A phenylalanine on a helix of the target sits at the heart of this site, where the binder's helix and pairing strand both reach it. The target is 1,4-dihydroxy-2-naphthoyl-CoA hydrolase from Prochlorococcus marinus, and the binder is a 66-residue minibinder. All complexes here are modelled, so every binding outcome is a prediction rather than a measurement.

Target sequence: MKPADWLILQKKVRFGDCDSAGVIHFHNLLKWSHEAWEESIEIYGIPSQDIFPDFSIRKSQIIFPIVNCEANFLAPIKIGDLLKVKIVPHKINTHLFQVNSFFIKNGNKVAEGKIIHCSLDIDSRDKIELPDQLERWIEASNVSTNLKEC

Starting binder: HRSRRDVDRDRRRAVLTIDVDAGDDFSLWHANFDRGLRLLARFQPDLQRLFRQGIPFTISINFHFR

Co-folded model of the target and the binder:
Amino acid sequence: MKPADWLILQKKVRFGDCDSAGVIHFHNLLKWSHEAWEESIEIYGIPSQDIFPDFSIRKSQIIFPIVNCEANFLAPIKIGDLLKVKIVPHKINTHLFQVNSFFIKNGNKVAEGKIIHCSLDIDSRDKIELPDQLERWIEASNVSTNLKEC
Amino acid sequence: HRSRRDVDRDRRRAVLTIDVDAGDDFSLWHANFDRGLRLLARFQPDLQRLFRQGIPFTISINFHFR
Repeated sequence: MKPADWLILQKKVRFGDCDSAGVIHFHNLLKWSHEAWEESIEIYGIPSQDIFPDFSIRKSQIIFPIVNCEANFLAPIKIGDLLKVKIVPHKINTHLFQVNSFFIKNGNKVAEGKIIHCSLDIDSRDKIELPDQLERWIEASNVSTNLKEC
Repeated sequence: HRSRRDVDRDRRRAVLTIDVDAGDDFSLWHANFDRGLRLLARFQPDLQRLFRQGIPFTISINFHFR
């Protein structure tokens, strides 16, 4: 399995994603950005429930609240478009990571998103190191950019 | 509301900044993200107008924890 298998994802734009003027609801860029990295970790082999809480499942001791997100809308996105969504996760420091999302239509970037998460202990509220599973996912996603094989 | 929309009159660009009070219950971070998206959705007509006019804009949502 190669990094592209979990870093390059797809989004089909549907009727409900767009307003009556034919423009996407701009909040969808952030929603899709989050969904893309949820899908990425699942393909990589991390159960989503280990990262994102489910009320019917046991409570996680480590949580990853969002501290900031940003979006840029660069070109029109229309009903029926099939977007390639490329994500680039980055470790900022021991307790912060971000995921950049690039939305590509016919080889051209049409939008981008960024979501920044903090790793916290739910009880103490202390900033803690990212779990090994997330660190491995980030490292494996950046093999070519990190030049680790050298 | 912790929502703010600025147009920098010296630079002719628009920055939509939304500030979400996330409080002190970090387990609610999924709900805070959803709330941020709902607040952003209120600006759809303004952002559509800027887009049609070719005015660049950045969307930013900040989540403040106590």

In round 1, what does Q48R/R66H do to the starting design?

Prediction: The modelled interaction is essentially unchanged, and the start remains the running best. On the binder's helix, Arg48 turns a hydrogen bond with target Asp19 into a salt bridge, without evident benefit. Binder position 66 has no lasting contact either way.

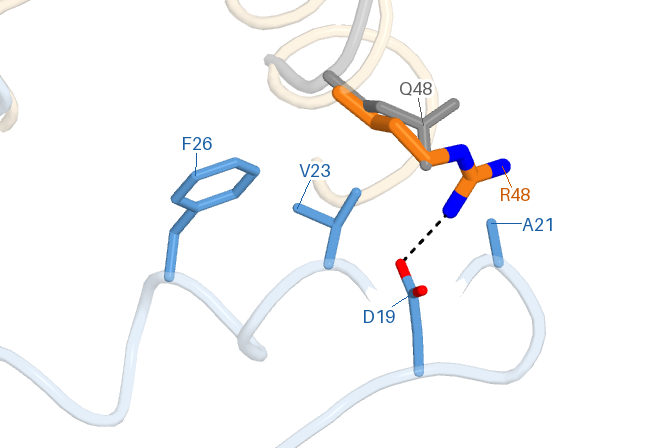
Q48R beside target Asp19 and Val23, with the old side chain gray, the new one orange and target residues blue. Each close-up shows one of several predicted models, with close polar atoms joined by dashes; the text goes by what most predictions agree on, which may be fewer bonds.

How does S3R/Q44F/F51L fare in round 2?

Prediction: The set is predicted to be harmless but is not kept. Binder Phe44 gives up glutamine's hydrogen bonds while still touching target His25 and Phe26. Binder Leu51 shifts from target Pro76 toward Val23, Ile24 and Phe26, and binder position 3 stays outside the interface.

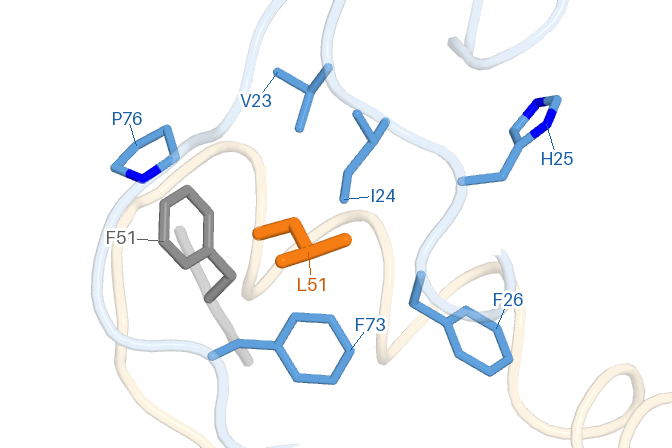
F51L among target Val23, Ile24, Phe26 and Phe73.

What follows from L37S/F51W/I59K in round 3?

Prediction: Predicted affinity is far lower, and the set is dropped. The binder cannot be placed reliably, so its new contacts are unknown. Serine may strip the binder's helix of its hydrophobic grip on target His27, Leu30 and Lys31, lysine may bury a charge, and tryptophan may crowd target Pro76.

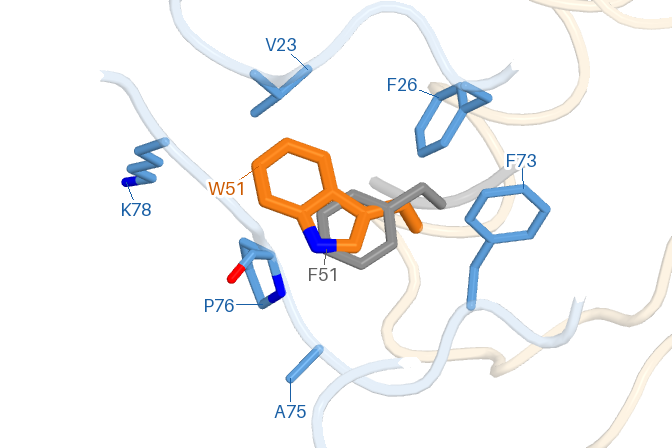
F51W near target Phe26, Phe73 and Pro76.

Where does L47W/I59H leave the design in round 4?

Prediction: It is predicted to bind more weakly, so the start stands. Binder Trp47 touches target Phe26 as leucine did, while binder His59 keeps the backbone bond to target Ala71 and now meets Phe26 and Phe73. Added bulk or polarity may suit this aromatic patch poorly.

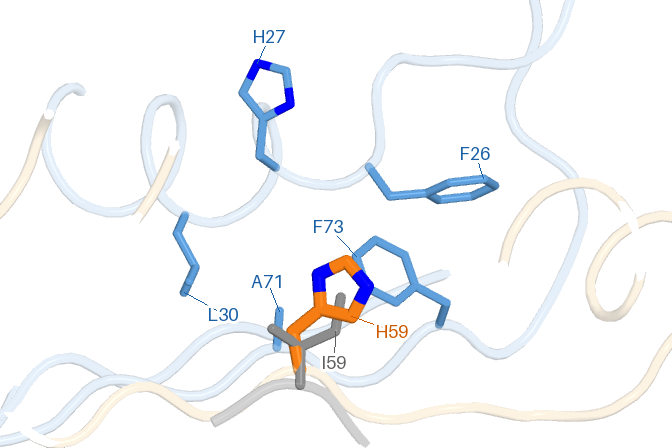
I59H beside target Phe26, Ala71 and Phe73.

In round 5, what comes of P56L/I59V on the binder's pairing strand?

Prediction: The modelled interaction gets stronger, making this the running best. Binder Leu56 reaches target Leu74, Val59 touches target Phe73, and binder Phe57 gains a backbone hydrogen bond with Phe73. Removing proline may let the strands pair further, although neither replacement is tested alone.

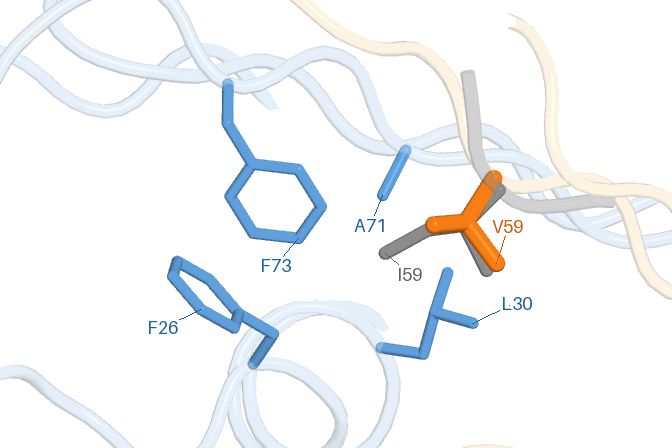
I59V beside target Ala71 and Phe73.

What is the effect of F26P/Q48R in round 6?

Prediction: Predicted affinity is slightly higher, and both replacements carry forward. In the binder's loop, Pro26 retains contact with target Ile63, Leu120 and Arg125 and adds Pro65. Binder Arg48 again pairs with target Asp19. Since that salt bridge brought no evident gain in round 1, proline may contribute, perhaps by steadying the loop.

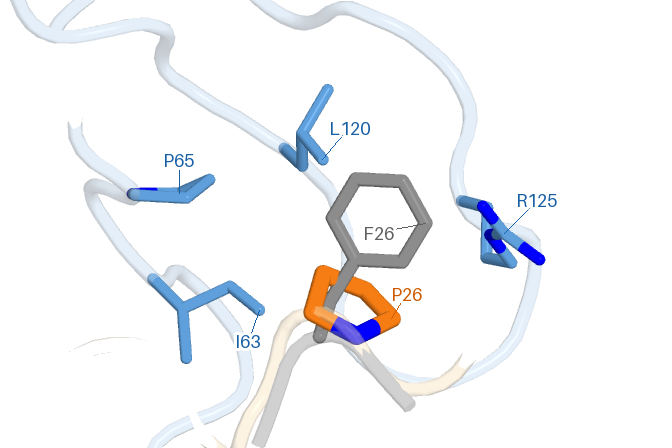
F26P among target Ile63, Pro65, Leu120 and Arg125.

How does Q44F/L56Y compare in round 7?

Prediction: The pair is predicted to be harmful and is discarded. Binder Tyr56 adds a hydrogen bond to the backbone of target Leu74, but Phe44 forfeits those to target Asp19 and the Ile24 and Phe26 backbone. Q44F was tolerated in round 2, so the cost may depend on its context or on the tyrosine.

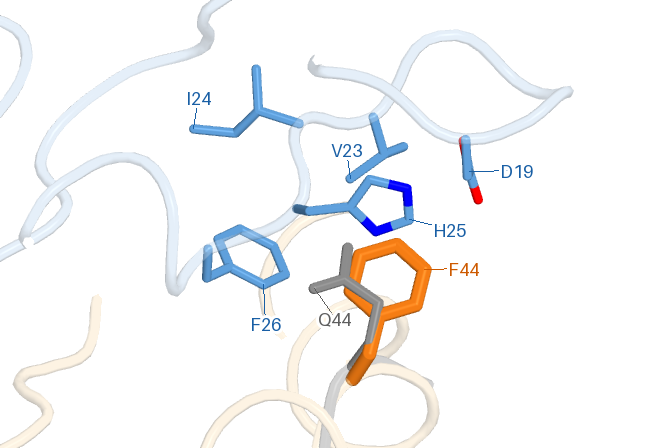
Q44F near target Asp19, Val23, His25 and Phe26.

What happens with S27E/F51L in round 8?

Prediction: Predicted affinity holds level, and the running best stays. Binder Glu27 touches target Ile122 just as serine did. Binder Leu51 loses target Ala75 but keeps Phe26 and Pro76, suggesting that this patch does not require an aromatic partner.

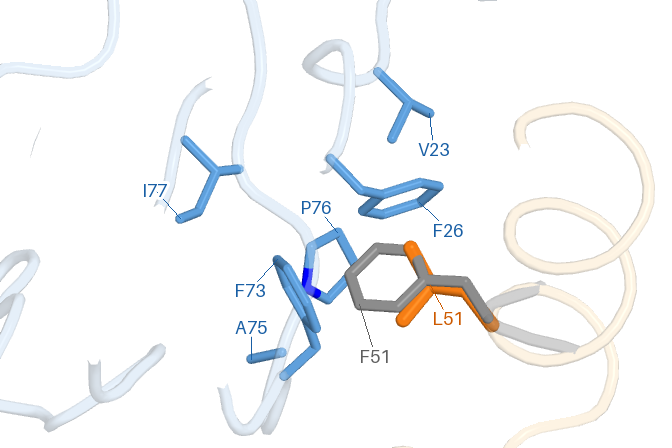
F51L beside target Phe26, Ala75 and Pro76.

In round 9, how does the design respond to S27W/W29L/F51V?

Prediction: It is expected to bind about as tightly, and nothing is adopted. Binder Leu29 leaves target Phe52, Phe64 and Pro65 for Ile63 and Arg125, while Trp27 trades target Ile122 for Phe55 and Lys59, possibly compensating. Binder Val51 still reaches target Phe26 and Pro76.

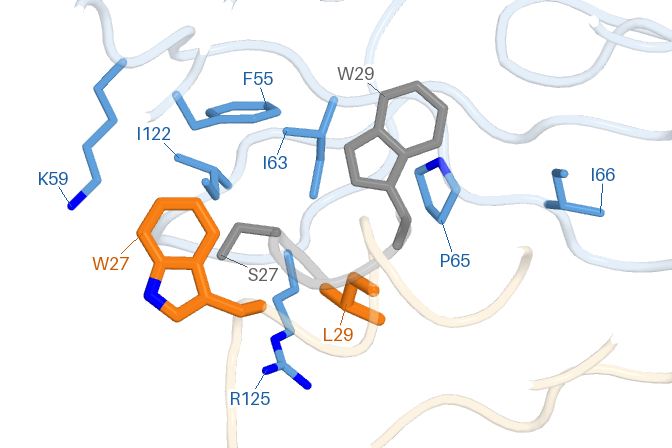
S27W/W29L with target Phe55, Lys59, Ile63 and Arg125.

What does L56R/F65Y bring in round 10?

Prediction: Modelled binding is much the same, leaving the running best in place. Binder Arg56 and Tyr65 preserve contact with target Leu74 and Pro65 and add hydrogen bonds to the target backbone at Leu74 and Ile66. Such bonds may merely replace those made with water.

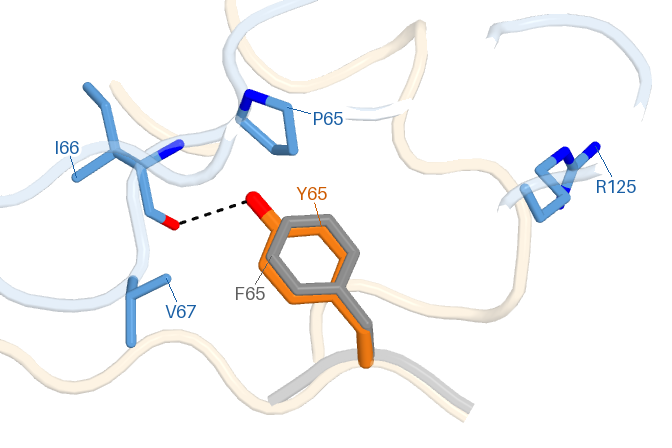
F65Y beside target Pro65 and Ile66.

Where does S60I/F65Y land in round 11?

Prediction: The pair is predicted to be harmless and is set aside. Binder Ile60 exchanges serine's hydrogen bond to target Asn68 for contact with Glu70. Binder Tyr65 again bonds to the backbone of target Ile66.

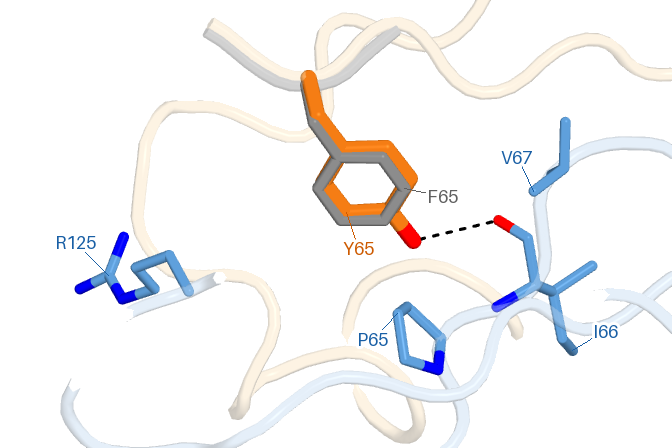
F65Y near target Pro65, Ile66 and Val67.

In round 12, what results from F51R/S60T/R66D?

Prediction: Computed affinity scarcely moves, so the running best stands. Binder Arg51 retains only target Pro76 from phenylalanine's contacts, and Thr60 moves its hydrogen bond from target Asn68 to Glu70. The charge reversal at binder position 66 lies outside the interface.

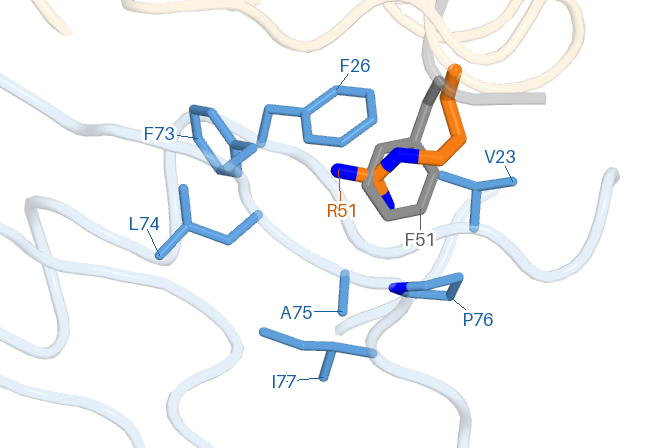
F51R near target Phe26, Ala75 and Pro76.

How does W29I/R48Y perform in round 13?

Prediction: The modelled interaction is about as strong, and neither replacement is kept. Binder Ile29 loses target Phe52 but lies against Phe64, Pro65 and Ile66. Binder Tyr48 keeps target Ala21 and Val23 without the Asp19 salt bridge, another hint that this charge pair is dispensable.

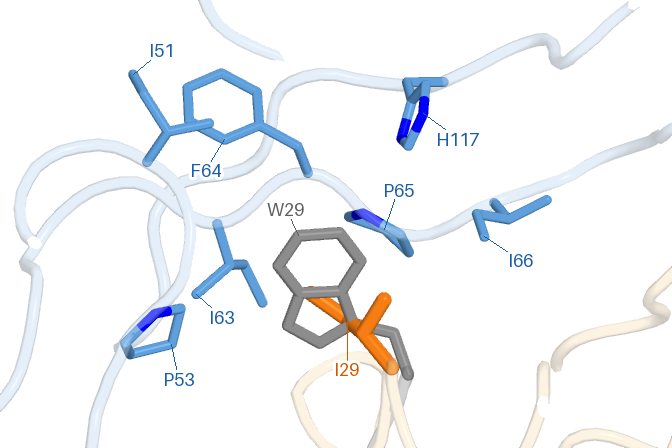
W29I among target Phe64, Pro65 and Ile66.

What becomes of the design with D24L/W29Y in round 14?

Prediction: Predicted affinity is similar, and the running best is unchanged. Binder position 24 bonds to target Arg125 through the backbone, which leucine can do as well as aspartate. Binder Tyr29 offers another aromatic ring to target Phe52, Phe64 and Pro65.

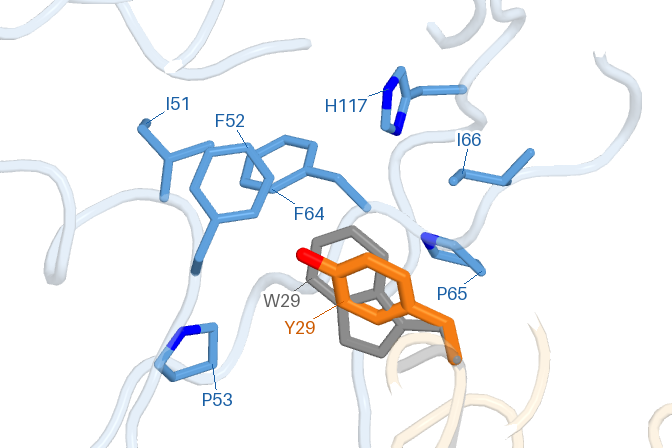
W29Y among target Phe52, Phe64 and Pro65.

In round 15, what does H30L/F57I/F65W do?

Prediction: This variant is predicted to bind more tightly and becomes the running best. Binder Ile57 releases target Phe26 but keeps its side-chain contact and backbone bond with Phe73. Binder Trp65 rests on target Pro65 and adds a bond to the Ile66 backbone, while Leu30 grazes target His34 where histidine had no lasting partner. Tyrosine made the same Ile66 bond without benefit, so the contacts do not single out a cause.

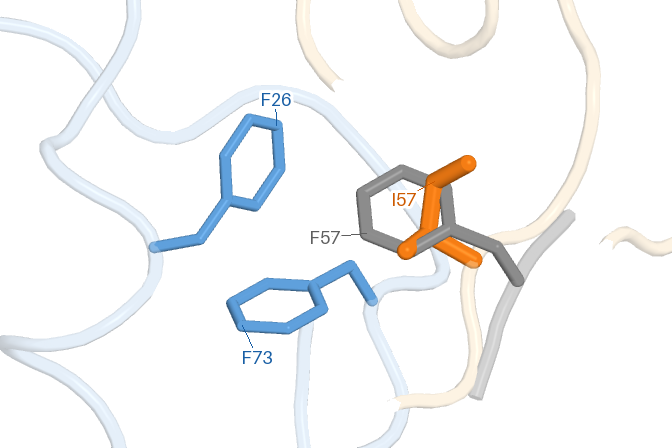
F57I beside target Phe26 and Phe73.

How does A41T/Q44N fare in round 16?

Prediction: The modelled interaction gets slightly weaker, and the pair is dropped. Binder Thr41 touches target His27 as alanine did. Binder Asn44 bonds to target His25 instead of Asp19 and the Ile24 and Phe26 backbone. The shorter amide may lack the reach, though threonine could share the cost.

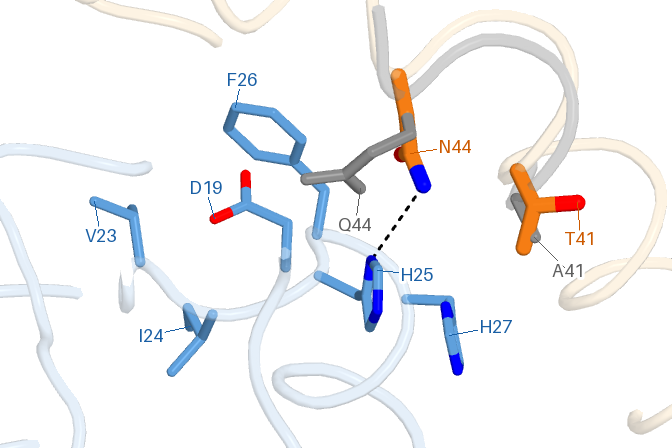
A41T/Q44N with target Asp19, His25, Phe26 and His27.

What follows from S60I/W65Y in round 17?

Prediction: Expected affinity stays about level, and the running best holds. Binder Ile60 again swaps target Asn68 for Glu70. Binder Tyr65 reproduces tryptophan's contacts with target Pro65 and Ile66, as both side chains offer a ring and a hydrogen-bond donor.

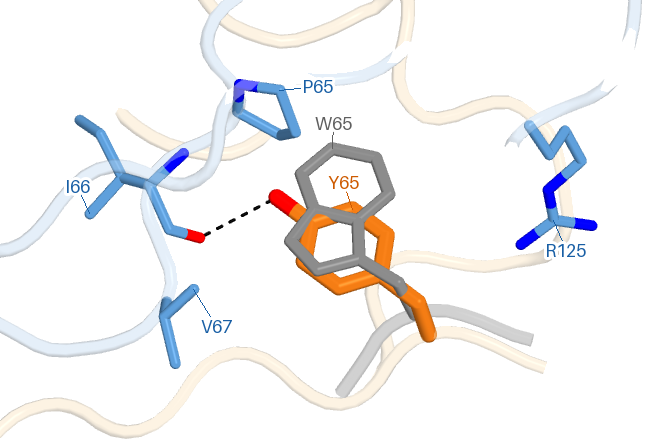
W65Y beside target Pro65 and Ile66.

In round 18, what comes of L47A/I57L/W65Y?

Prediction: The set is predicted to be harmless but is not carried forward. Binder Ala47 still touches target Phe26, and Leu57 now reaches that ring as well as Phe73, perhaps offsetting the smaller alanine. Binder Tyr65 again preserves tryptophan's contacts.

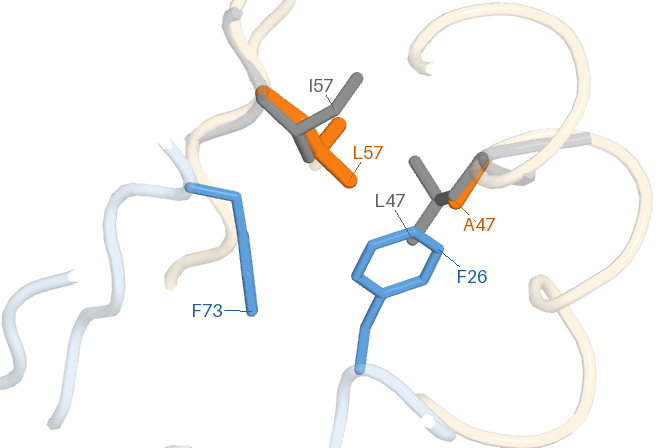
L47A/I57L beside target Phe26 and Phe73.

How does L56R/S60I compare in round 19?

Prediction: Modelled binding is comparable, and neither replacement is adopted. Binder Arg56 only brushes target Phe73 and Leu74, suggesting that leucine's closer contact with Leu74 is not essential. Binder Ile60 once more leaves target Asn68 for Glu70.

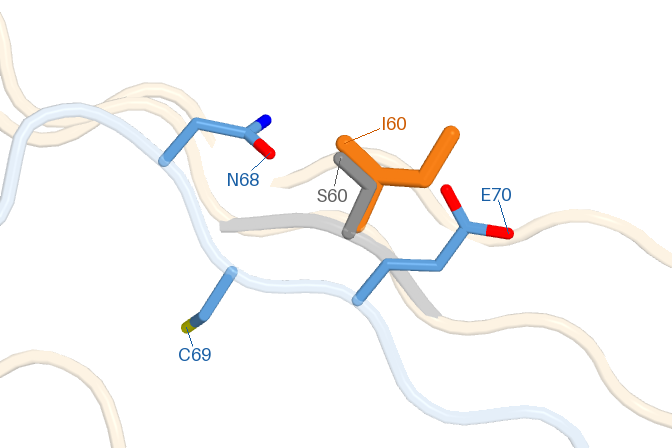
S60I beside target Asn68, Cys69 and Glu70.

The overall best is the round 15 design, which carries F26P/H30L/Q48R/P56L/F57I/I59V/F65W and is predicted to bind far more tightly than the start.

Final binder: HRSRRDVDRDRRRAVLTIDVDAGDDPSLWLANFDRGLRLLARFQPDLRRLFRQGILITVSINFHWR

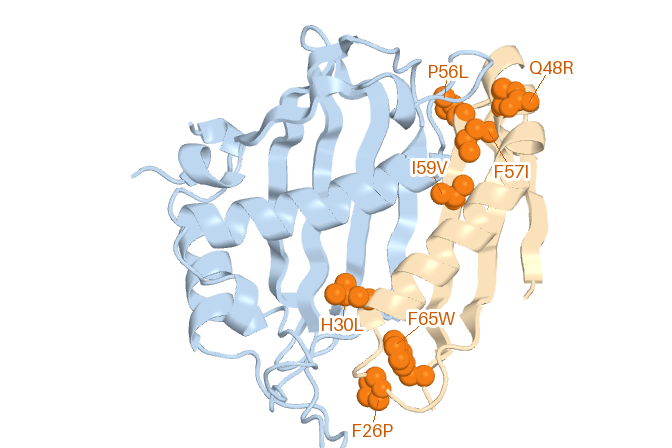
The whole final complex, with the target pale blue, the binder pale orange and side chains that differ from the start as orange spheres.

The predictions favor a binder whose strand pairs through backbone hydrogen bonds at positions 57, 59, 61 and 63 with target Phe73, Ala71, Cys69 and Val67. Along that binder strand, they favor leucine or arginine over proline at 56, isoleucine or leucine at 57, a compact valine at 59, and tryptophan or tyrosine at 65. Proline at binder position 26 and leucine at 30 also accompany predicted gains. Because replacements always come in groups, each preference is an inference.

On the binder's helix, the favored designs keep hydrophobic Phe33 and Leu37 against target Leu30, and Gln44 within reach of target Asp19 and the nearby backbone. Binder positions 29, 48 and 51, like 60 on the strand, accept varied side chains. The predictions argue against combinations that put histidine or lysine at binder position 59, serine at 37 or tryptophan at 47 or 51, and they advise caution in replacing Gln44.